# Substitutions in a minibinder against a Pseudomonas N-acetyltransferase

The target is a RimJ/RimL family protein N-acetyltransferase from Pseudomonas.

Target sequence: MLPQPSLLTERLTLRPCSERDVSALVTLAGDRRIAATTGTLPHPYTEELAHHWLATHAPAWAAGSQAHFAVVDRTCDDLRGVISLRRDGEGTANVGYWIGVPSWGQGLATEACAALVAFGFDHWALSAINGRHLPENPASGRVLLKNGFIPQGRTRALFPIRGGEEELDSYQLTRERWLTRLLD

Starting minibinder sequence: MKKPLSPERYAELLAKKLNVEVLNFKLYRFRGKVFAHVFYRKPGEENSVFELISLEDFLRRIR

Here is the predicted structure of the unmutated complex.
Amino acid sequence: MLPQPSLLTERLTLRPCSERDVSALVTLAGDRRIAATTGTLPHPYTEELAHHWLATHAPAWAAGSQAHFAVVDRTCDDLRGVISLRRDGEGTANVGYWIGVPSWGQGLATEACAALVAFGFDHWALSAINGRHLPENPASGRVLLKNGFIPQGRTRALFPIRGGEEELDSYQLTRERWLTRLLD
Amino acid sequence: MKKPLSPERYAELLAKKLNVEVLNFKLYRFRGKVFAHVFYRKPGEENSVFELISLEDFLRRIR
């Protein structure tokens, strides 16, 4: 079993989360705007929830079912957000992310997504990566479009935190489309 | 000297410059830019690093 790698970009390190991130996670994820745009994070967001969530990461990585990354500033290691891949079927996975409100408007989600997509295709041998967002969060759609995802229309998914099913704008990037970028 | 080198040659240069084992090196074109996707490991470490870097920045790094 190999440890989870770090992913490096121009401005970011995407690394496994650890206990050192708990205080920043509580602060950043605790903003109501994060709960409102994700639809999956509870509000208020507590230290106990952060610890519970962190405890799932090593087993999910070992099972090859999920990869969770802290999105941090490459130079000062300040937490900027979270990005994850979760397998959802044969050869496919969903990307999910949030960036803390103080870091919005800087293209960090797009940059983090580019790294995670490349990781998913190159390391997890995925046939496709899917992304979805609540319709009231069009900024998430723009991140996916900038990464070359193709709109797939709306789907329904269960969002227990929101009390039922929600309609989501859905996007997909296939391995075949990804490979058209490859040189040589 | 406008021709890019092969991925294999770039991997050799990076391995020498950073003193790392390069596990994979690929070049991708996206929206008019070329990026290197590099998977490498430092000596004596199990942890690996996957780095995305523009070819322009990569060339500056290995000079």

All structures here are computer models, and every statement about binding is a prediction drawn from them, not a measurement.

Mutant 1. The substitution is serine 54 to arginine, in the binder's third strand, where the serine has no steady contact with the target. Predicted binding is weaker than for the starting design, which remains the parent. Arg54 finds no steady partner either, and binder Arg31 loses its hydrogen bond to the backbone of target Lys146. The contacts at position 54 do not explain the result.

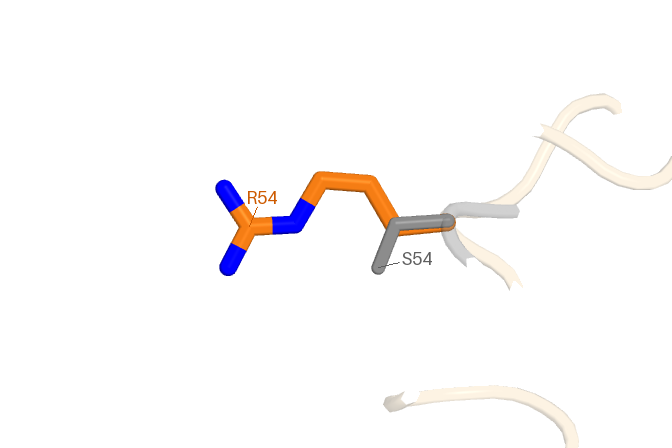
Serine 54 to arginine, with the old side chain gray and the new one orange; target residues, otherwise blue, are too distant to be drawn. These views use one predicted model apiece and draw its polar contacts as dashes; the description keeps to bonds found in a majority of the models.

Mutant 2. Two binder substitutions come together, tyrosine 28 to valine and glutamate 51 to valine. Tyr28, in the first strand, hydrogen bonds to target Asp122 and Trp178 and lies against Trp178, Arg181 and Leu182. Glu51, in the third, touches target Leu8 and forms a salt bridge with Arg74. The predicted effect is strongly negative, and the parent is kept. The mutant cannot be placed reliably on the target. Valine is short and nonpolar, so lost reach and lost polar bonds at either site could be responsible.

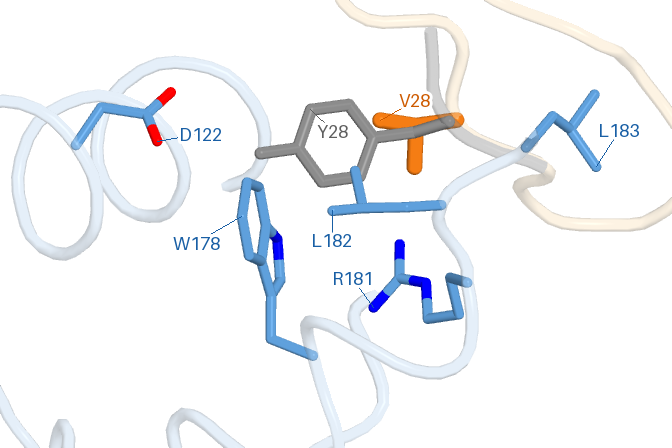
Tyrosine 28 to valine, with target Asp122, Trp178, Arg181, Leu182 and Leu183.

Mutant 3. Changing tyrosine 28 to methionine removes the binder hydroxyl that bonds to target Asp122 and Trp178. Predicted binding is essentially unchanged, so tyrosine stays. Met28 rests against target Trp178, Leu179, Arg181 and Leu182 without those hydrogen bonds. This suggests that covering the patch with a long or bulky side chain matters more than the hydroxyl does.

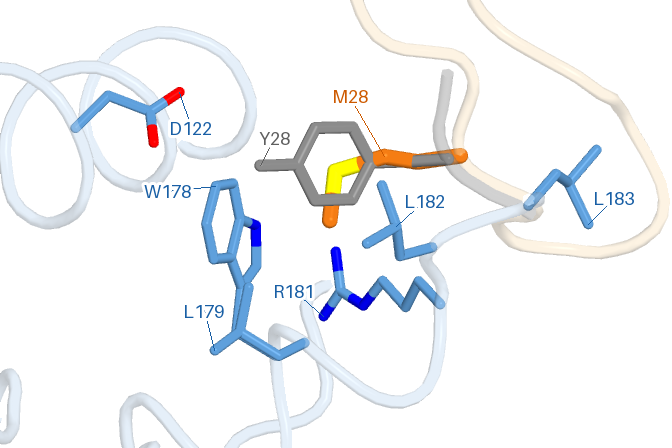
Tyrosine 28 to methionine, with target Asp122, Trp178, Leu179, Arg181 and Leu182.

Mutant 4. In the binder's third strand, valine 49 to histidine replaces a residue that touches target Leu8. The predicted effect is negative, and valine is retained. His49 still meets Leu8, while binder Glu46 loses contact with target Pro3. Valine favors strands and is nonpolar, so it probably makes a better neighbor for leucine than a polar ring does.

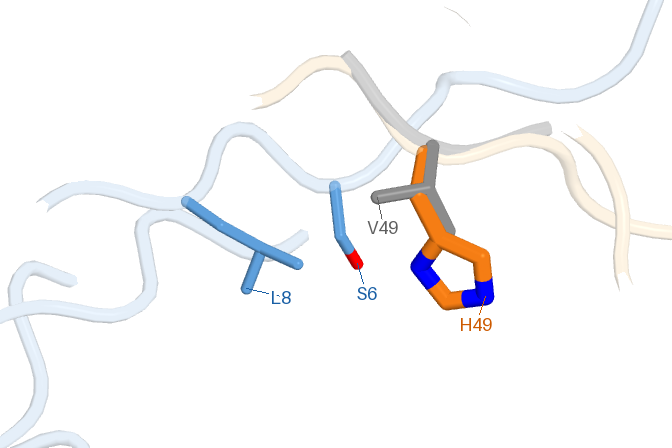
Valine 49 to histidine, with target Ser6 and Leu8.

Mutant 5. The substitution is phenylalanine 50 to tyrosine, also in the third strand. Binder Phe50 pairs its backbone with target Ser6 and Leu8 and sets its ring among Leu7, Ala118, Phe119 and His123. Predicted binding is stronger, and this mutant becomes the parent. Tyr50 keeps the backbone pairing, touches target Pro5, Leu7, Phe119 and His123, and adds a hydrogen bond to His123. The likely advantage is that the ring still fills a mostly nonpolar site while the hydroxyl engages its polar rim.

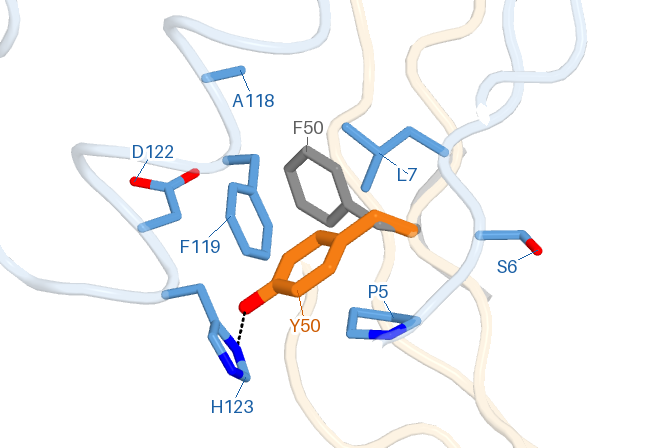
Phenylalanine 50 to tyrosine, with target Pro5, Leu7, Ala118, Phe119, Asp122 and His123.

Mutant 6. Tyrosine 50 to leucine is combined with glutamate 51 to arginine. In the parent, Tyr50 hydrogen bonds to target His123, and Glu51 pairs with target Arg74. Predicted binding is much weaker, and neither substitution is kept. Leu50 preserves the backbone pairing but no longer reaches target Pro5 or His123, and Arg51 brings a positive charge close to Arg74. Repulsion and the missing aromatic side chain are both plausible causes, and their shares cannot be separated.

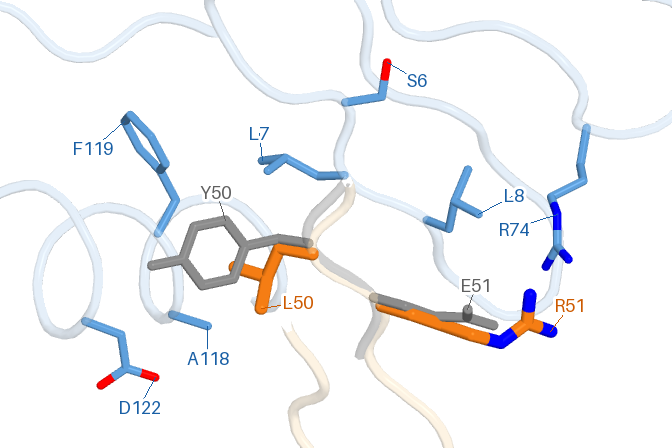
Tyrosine 50 to leucine and glutamate 51 to arginine, with target Leu7, Leu8, Arg74, Ala118 and Phe119.

Mutant 7. The substitutions are arginine 31 to methionine, in a binder loop, and leucine 52 to methionine, in the third strand. The parent's Arg31 only grazes target Thr110 and Lys146, while its Leu52 pairs with the backbone of target Leu8 and touches Ala114. Together they have a negative predicted effect, so the parent stands. Met31 has no steady contact, and Met52 keeps the pairing but touches target Ala115 instead. The lost charge or the greater flexibility of methionine relative to leucine may be the cost.

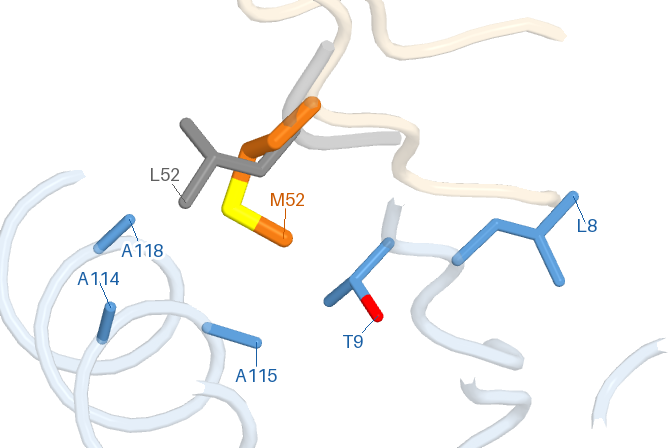
Leucine 52 to methionine, with target Leu8, Thr9, Ala114, Ala115 and Ala118.

Mutant 8. A single substitution, glutamate 51 to leucine, alters the binder residue that touches target Leu8 and bridges to Arg74. Predicted binding is far weaker, and glutamate stays. No dependable model of the complex emerges, so the new contacts are unknown. Leucine could in principle still lie against Leu8 but cannot form a salt bridge, which points to the negative charge as the important feature.

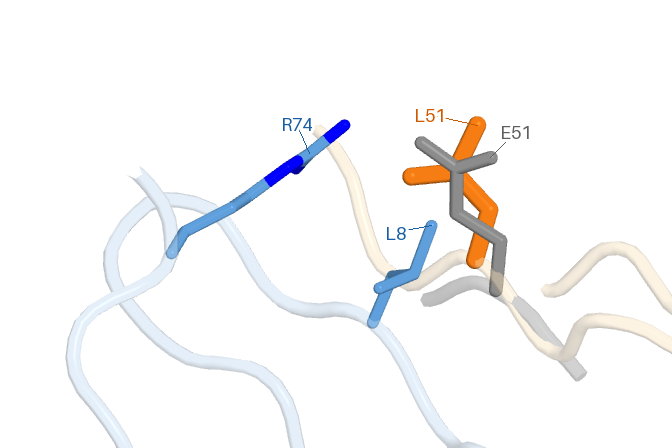
Glutamate 51 to leucine, with target Leu8 and Arg74.

Mutant 9. In the binder's first strand, arginine 29 to histidine changes a residue that pairs with the backbone of target Arg181 and lies against Leu183. The result is weaker predicted binding, and the parent is unchanged. His29 holds the backbone bond but loses the Leu183 contact. Arginine's long hydrocarbon stem probably supplies packing that the shorter histidine cannot.

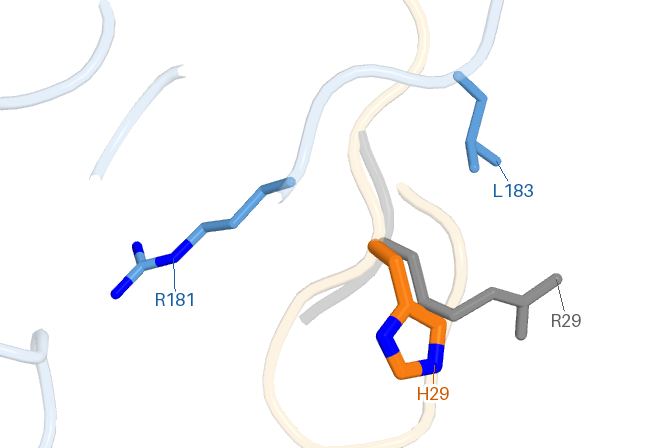
Arginine 29 to histidine, with target Arg181 and Leu183.

Mutant 10. Arginine 31 to glutamate now accompanies leucine 52 to methionine. As before, binder Arg31 brushes target Thr110 and Lys146, and binder Leu52 contacts target Leu8 and Ala114. The predicted effect is negative, and both substitutions are dropped. Glu31 hardly reaches target Lys146, while Met52 keeps its backbone bond and touches target Ala114 and Ala115. This mutant and mutant 7 both introduce Met52 and remove Arg31, so either change could account for the shared result.

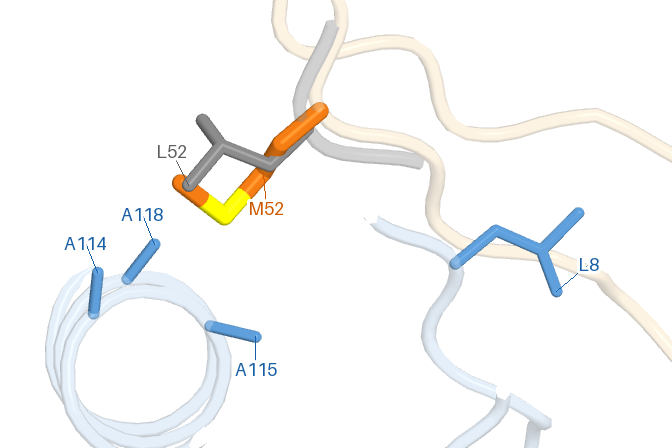
Leucine 52 to methionine, with target Leu8, Ala114, Ala115 and Ala118.

Mutant 11. Proline 4 to arginine, in the binder's opening loop, is paired with leucine 14 to phenylalanine, in its first helix. Neither original residue touches the target consistently. The predicted effect is positive, and the double mutant becomes the parent. Arg4 lies against target Leu183, and binder Pro7 gains contact with target Asp184, while Phe14 stays out of the interface. Wider coverage of the target's C-terminal end may explain the gain, although Phe14 could contribute through the binder's own fold.

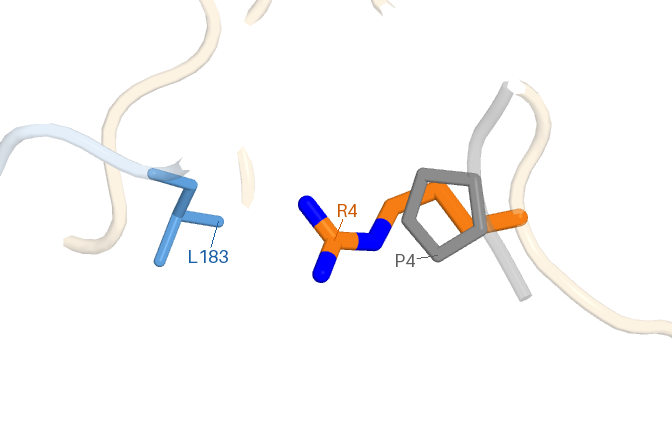
Proline 4 to arginine, with target Leu183.

Mutant 12. The binder receives arginine 29 to tyrosine and leucine 52 to proline. Arg29 contacts target Arg181 and Leu183; Leu52 pairs with the backbone of target Leu8 and, in this parent, covers Ala114, Ala115 and Ala118. Predicted binding is much weaker, and the parent is retained. Tyr29 preserves both of arginine's contacts, whereas Pro52 loses the backbone bond and touches only Ala115. Proline has no amide hydrogen to donate and fits strands poorly, making it the likelier cause, though it is not tested alone.

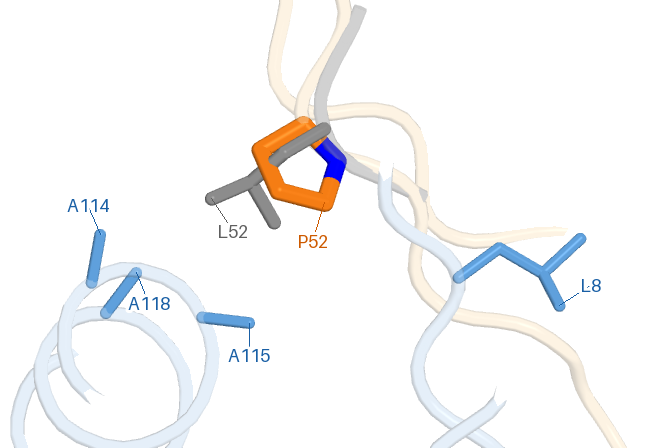
Leucine 52 to proline, with target Leu8, Ala114, Ala115 and Ala118.

Mutant 13. Tyrosine 28 to methionine returns, together with histidine 37 to isoleucine in the binder's second strand. Both original residues touch target Trp178, and Tyr28 hydrogen bonds to it and to target Asp122. The predicted effect is neutral, and neither is adopted. Met28 lies against target Trp178, Arg181 and Leu182, Ile37 meets target Ala118, and binder Asn24 gains a hydrogen bond to Asp122. The new contacts may roughly offset those lost.

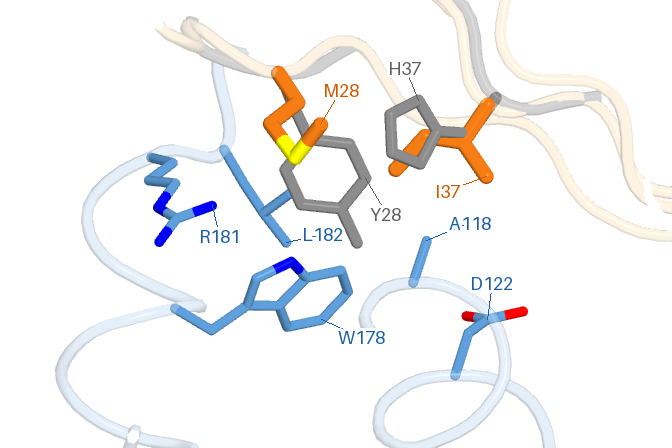
Tyrosine 28 to methionine and histidine 37 to isoleucine, with target Ala118, Asp122, Trp178, Arg181 and Leu182.

Mutant 14. The substitutions are lysine 26 to arginine, in the binder's first strand, and leucine 59 to histidine, in its second helix. Lys26 forms a salt bridge with target Asp122 and touches Leu182, while Leu59 has no lasting target contact. Predicted binding stays about the same, and the parent is kept. Arg26 reproduces both interactions, though it sits near the like charge of target Arg175, and His59 remains out of contact. Either positive side chain appears able to serve Asp122.

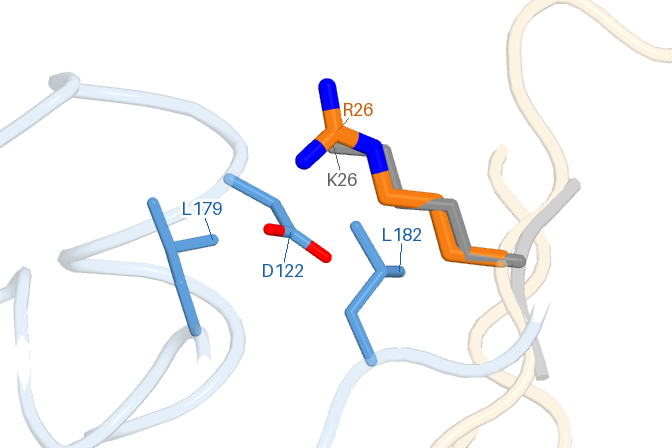
Lysine 26 to arginine, with target Asp122, Leu179 and Leu182.

Mutant 15. Phenylalanine 30 to glycine removes a ring in the binder's first strand that rests on target Lys146, Asn147 and Arg181. The predicted effect is large and negative, so phenylalanine stays. Gly30 only skims target Leu183, and the binder shifts on the target, with its Arg4, Pro7 and Lys26 losing their packing against the target's C-terminal end. The ring probably helps seat the binder, and glycine may also loosen the strand.

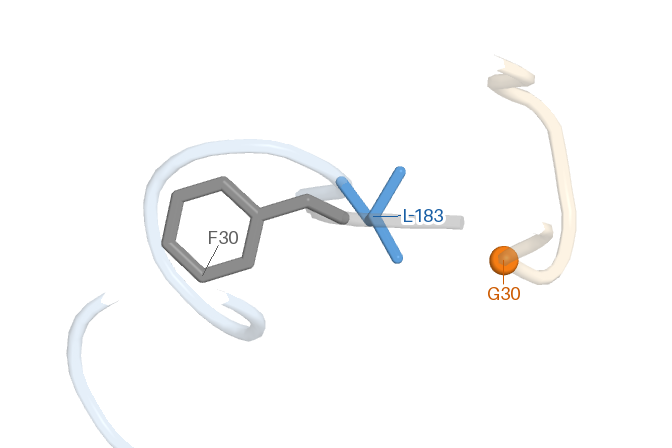
Phenylalanine 30 to glycine, with the old binder laid onto the new pose and target Leu183 drawn.

Mutant 16. In a binder loop, glutamate 46 to aspartate shortens a side chain that touches target Pro3. There is no appreciable change in predicted binding, and glutamate is kept. Asp46 only just reaches Pro3, which suggests that this peripheral contact contributes little.

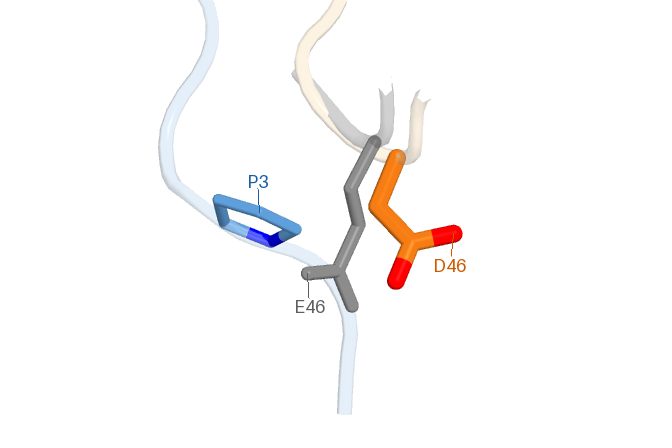
Glutamate 46 to aspartate, with target Pro3.

Mutant 17. Leucine 27 to glutamate changes a residue in the binder's first strand that both touches target Leu183 and pairs with its backbone. Predicted binding is comparable to the parent's, and the substitution is not carried forward. Glu27 maintains both interactions, although binder Pro7 loses contact with target Asp184. The tolerance probably arises because backbone pairing does not require leucine, and glutamate's methylene groups can still meet Leu183.

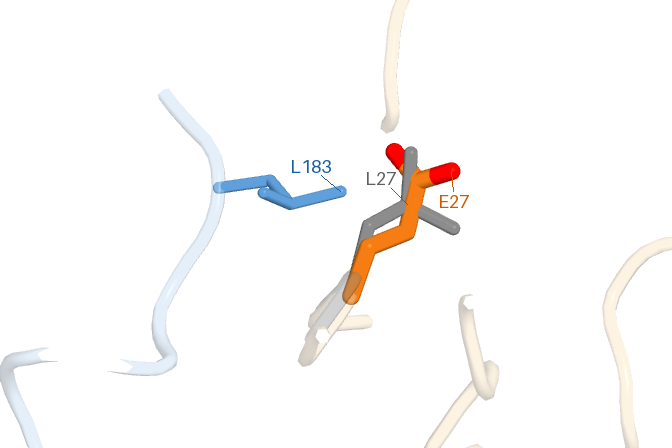
Leucine 27 to glutamate, with target Leu183.

The best design overall is mutant 11, which carries proline 4 to arginine, leucine 14 to phenylalanine and phenylalanine 50 to tyrosine. Its predicted binding is much stronger than that of the starting design, and its interface is modeled with confidence.

Final minibinder sequence: MKKRLSPERYAELFAKKLNVEVLNFKLYRFRGKVFAHVFYRKPGEENSVYELISLEDFLRRIR

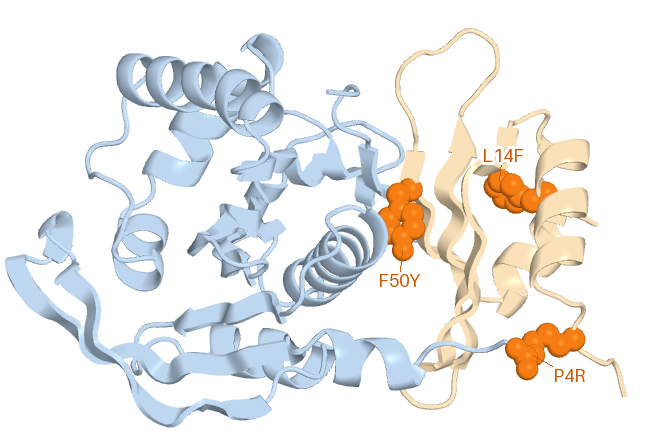
The whole final complex, with the target pale blue, the binder pale orange and the side chains that differ from the start as orange spheres.

The predictions favor a binder that pairs its backbone with both ends of the target chain. Binder positions 48, 50 and 52 bond to target Ser6 and Leu8, and binder positions 27 and 29 bond to target Leu183 and Arg181. Along the binder's third strand, the preferred side chains are a nonpolar valine at 49, tyrosine at 50, a negative glutamate at 51 facing target Arg74, and probably leucine at 52 over the target's alanines. The tyrosine offers both a ring and a hydroxyl, whose partner is target His123 when first introduced and Asp122 in the final model.

Along the binder's first strand, the predictions favor a large ring at 30 and a side chain at 29 long enough to reach target Leu183. They accept lysine or arginine at 26 and tyrosine or methionine at 28, and they leave some freedom at 27 and 46. Arg4 and Phe14 are favored as a pair. The changes to avoid most are loss of the negative charge at 51, glycine at 30 and, by inference from a double mutant, proline at 52. Smaller predicted penalties attend histidine at 29 or 49, arginine at 54, and methionine at 52 combined with the loss of Arg31.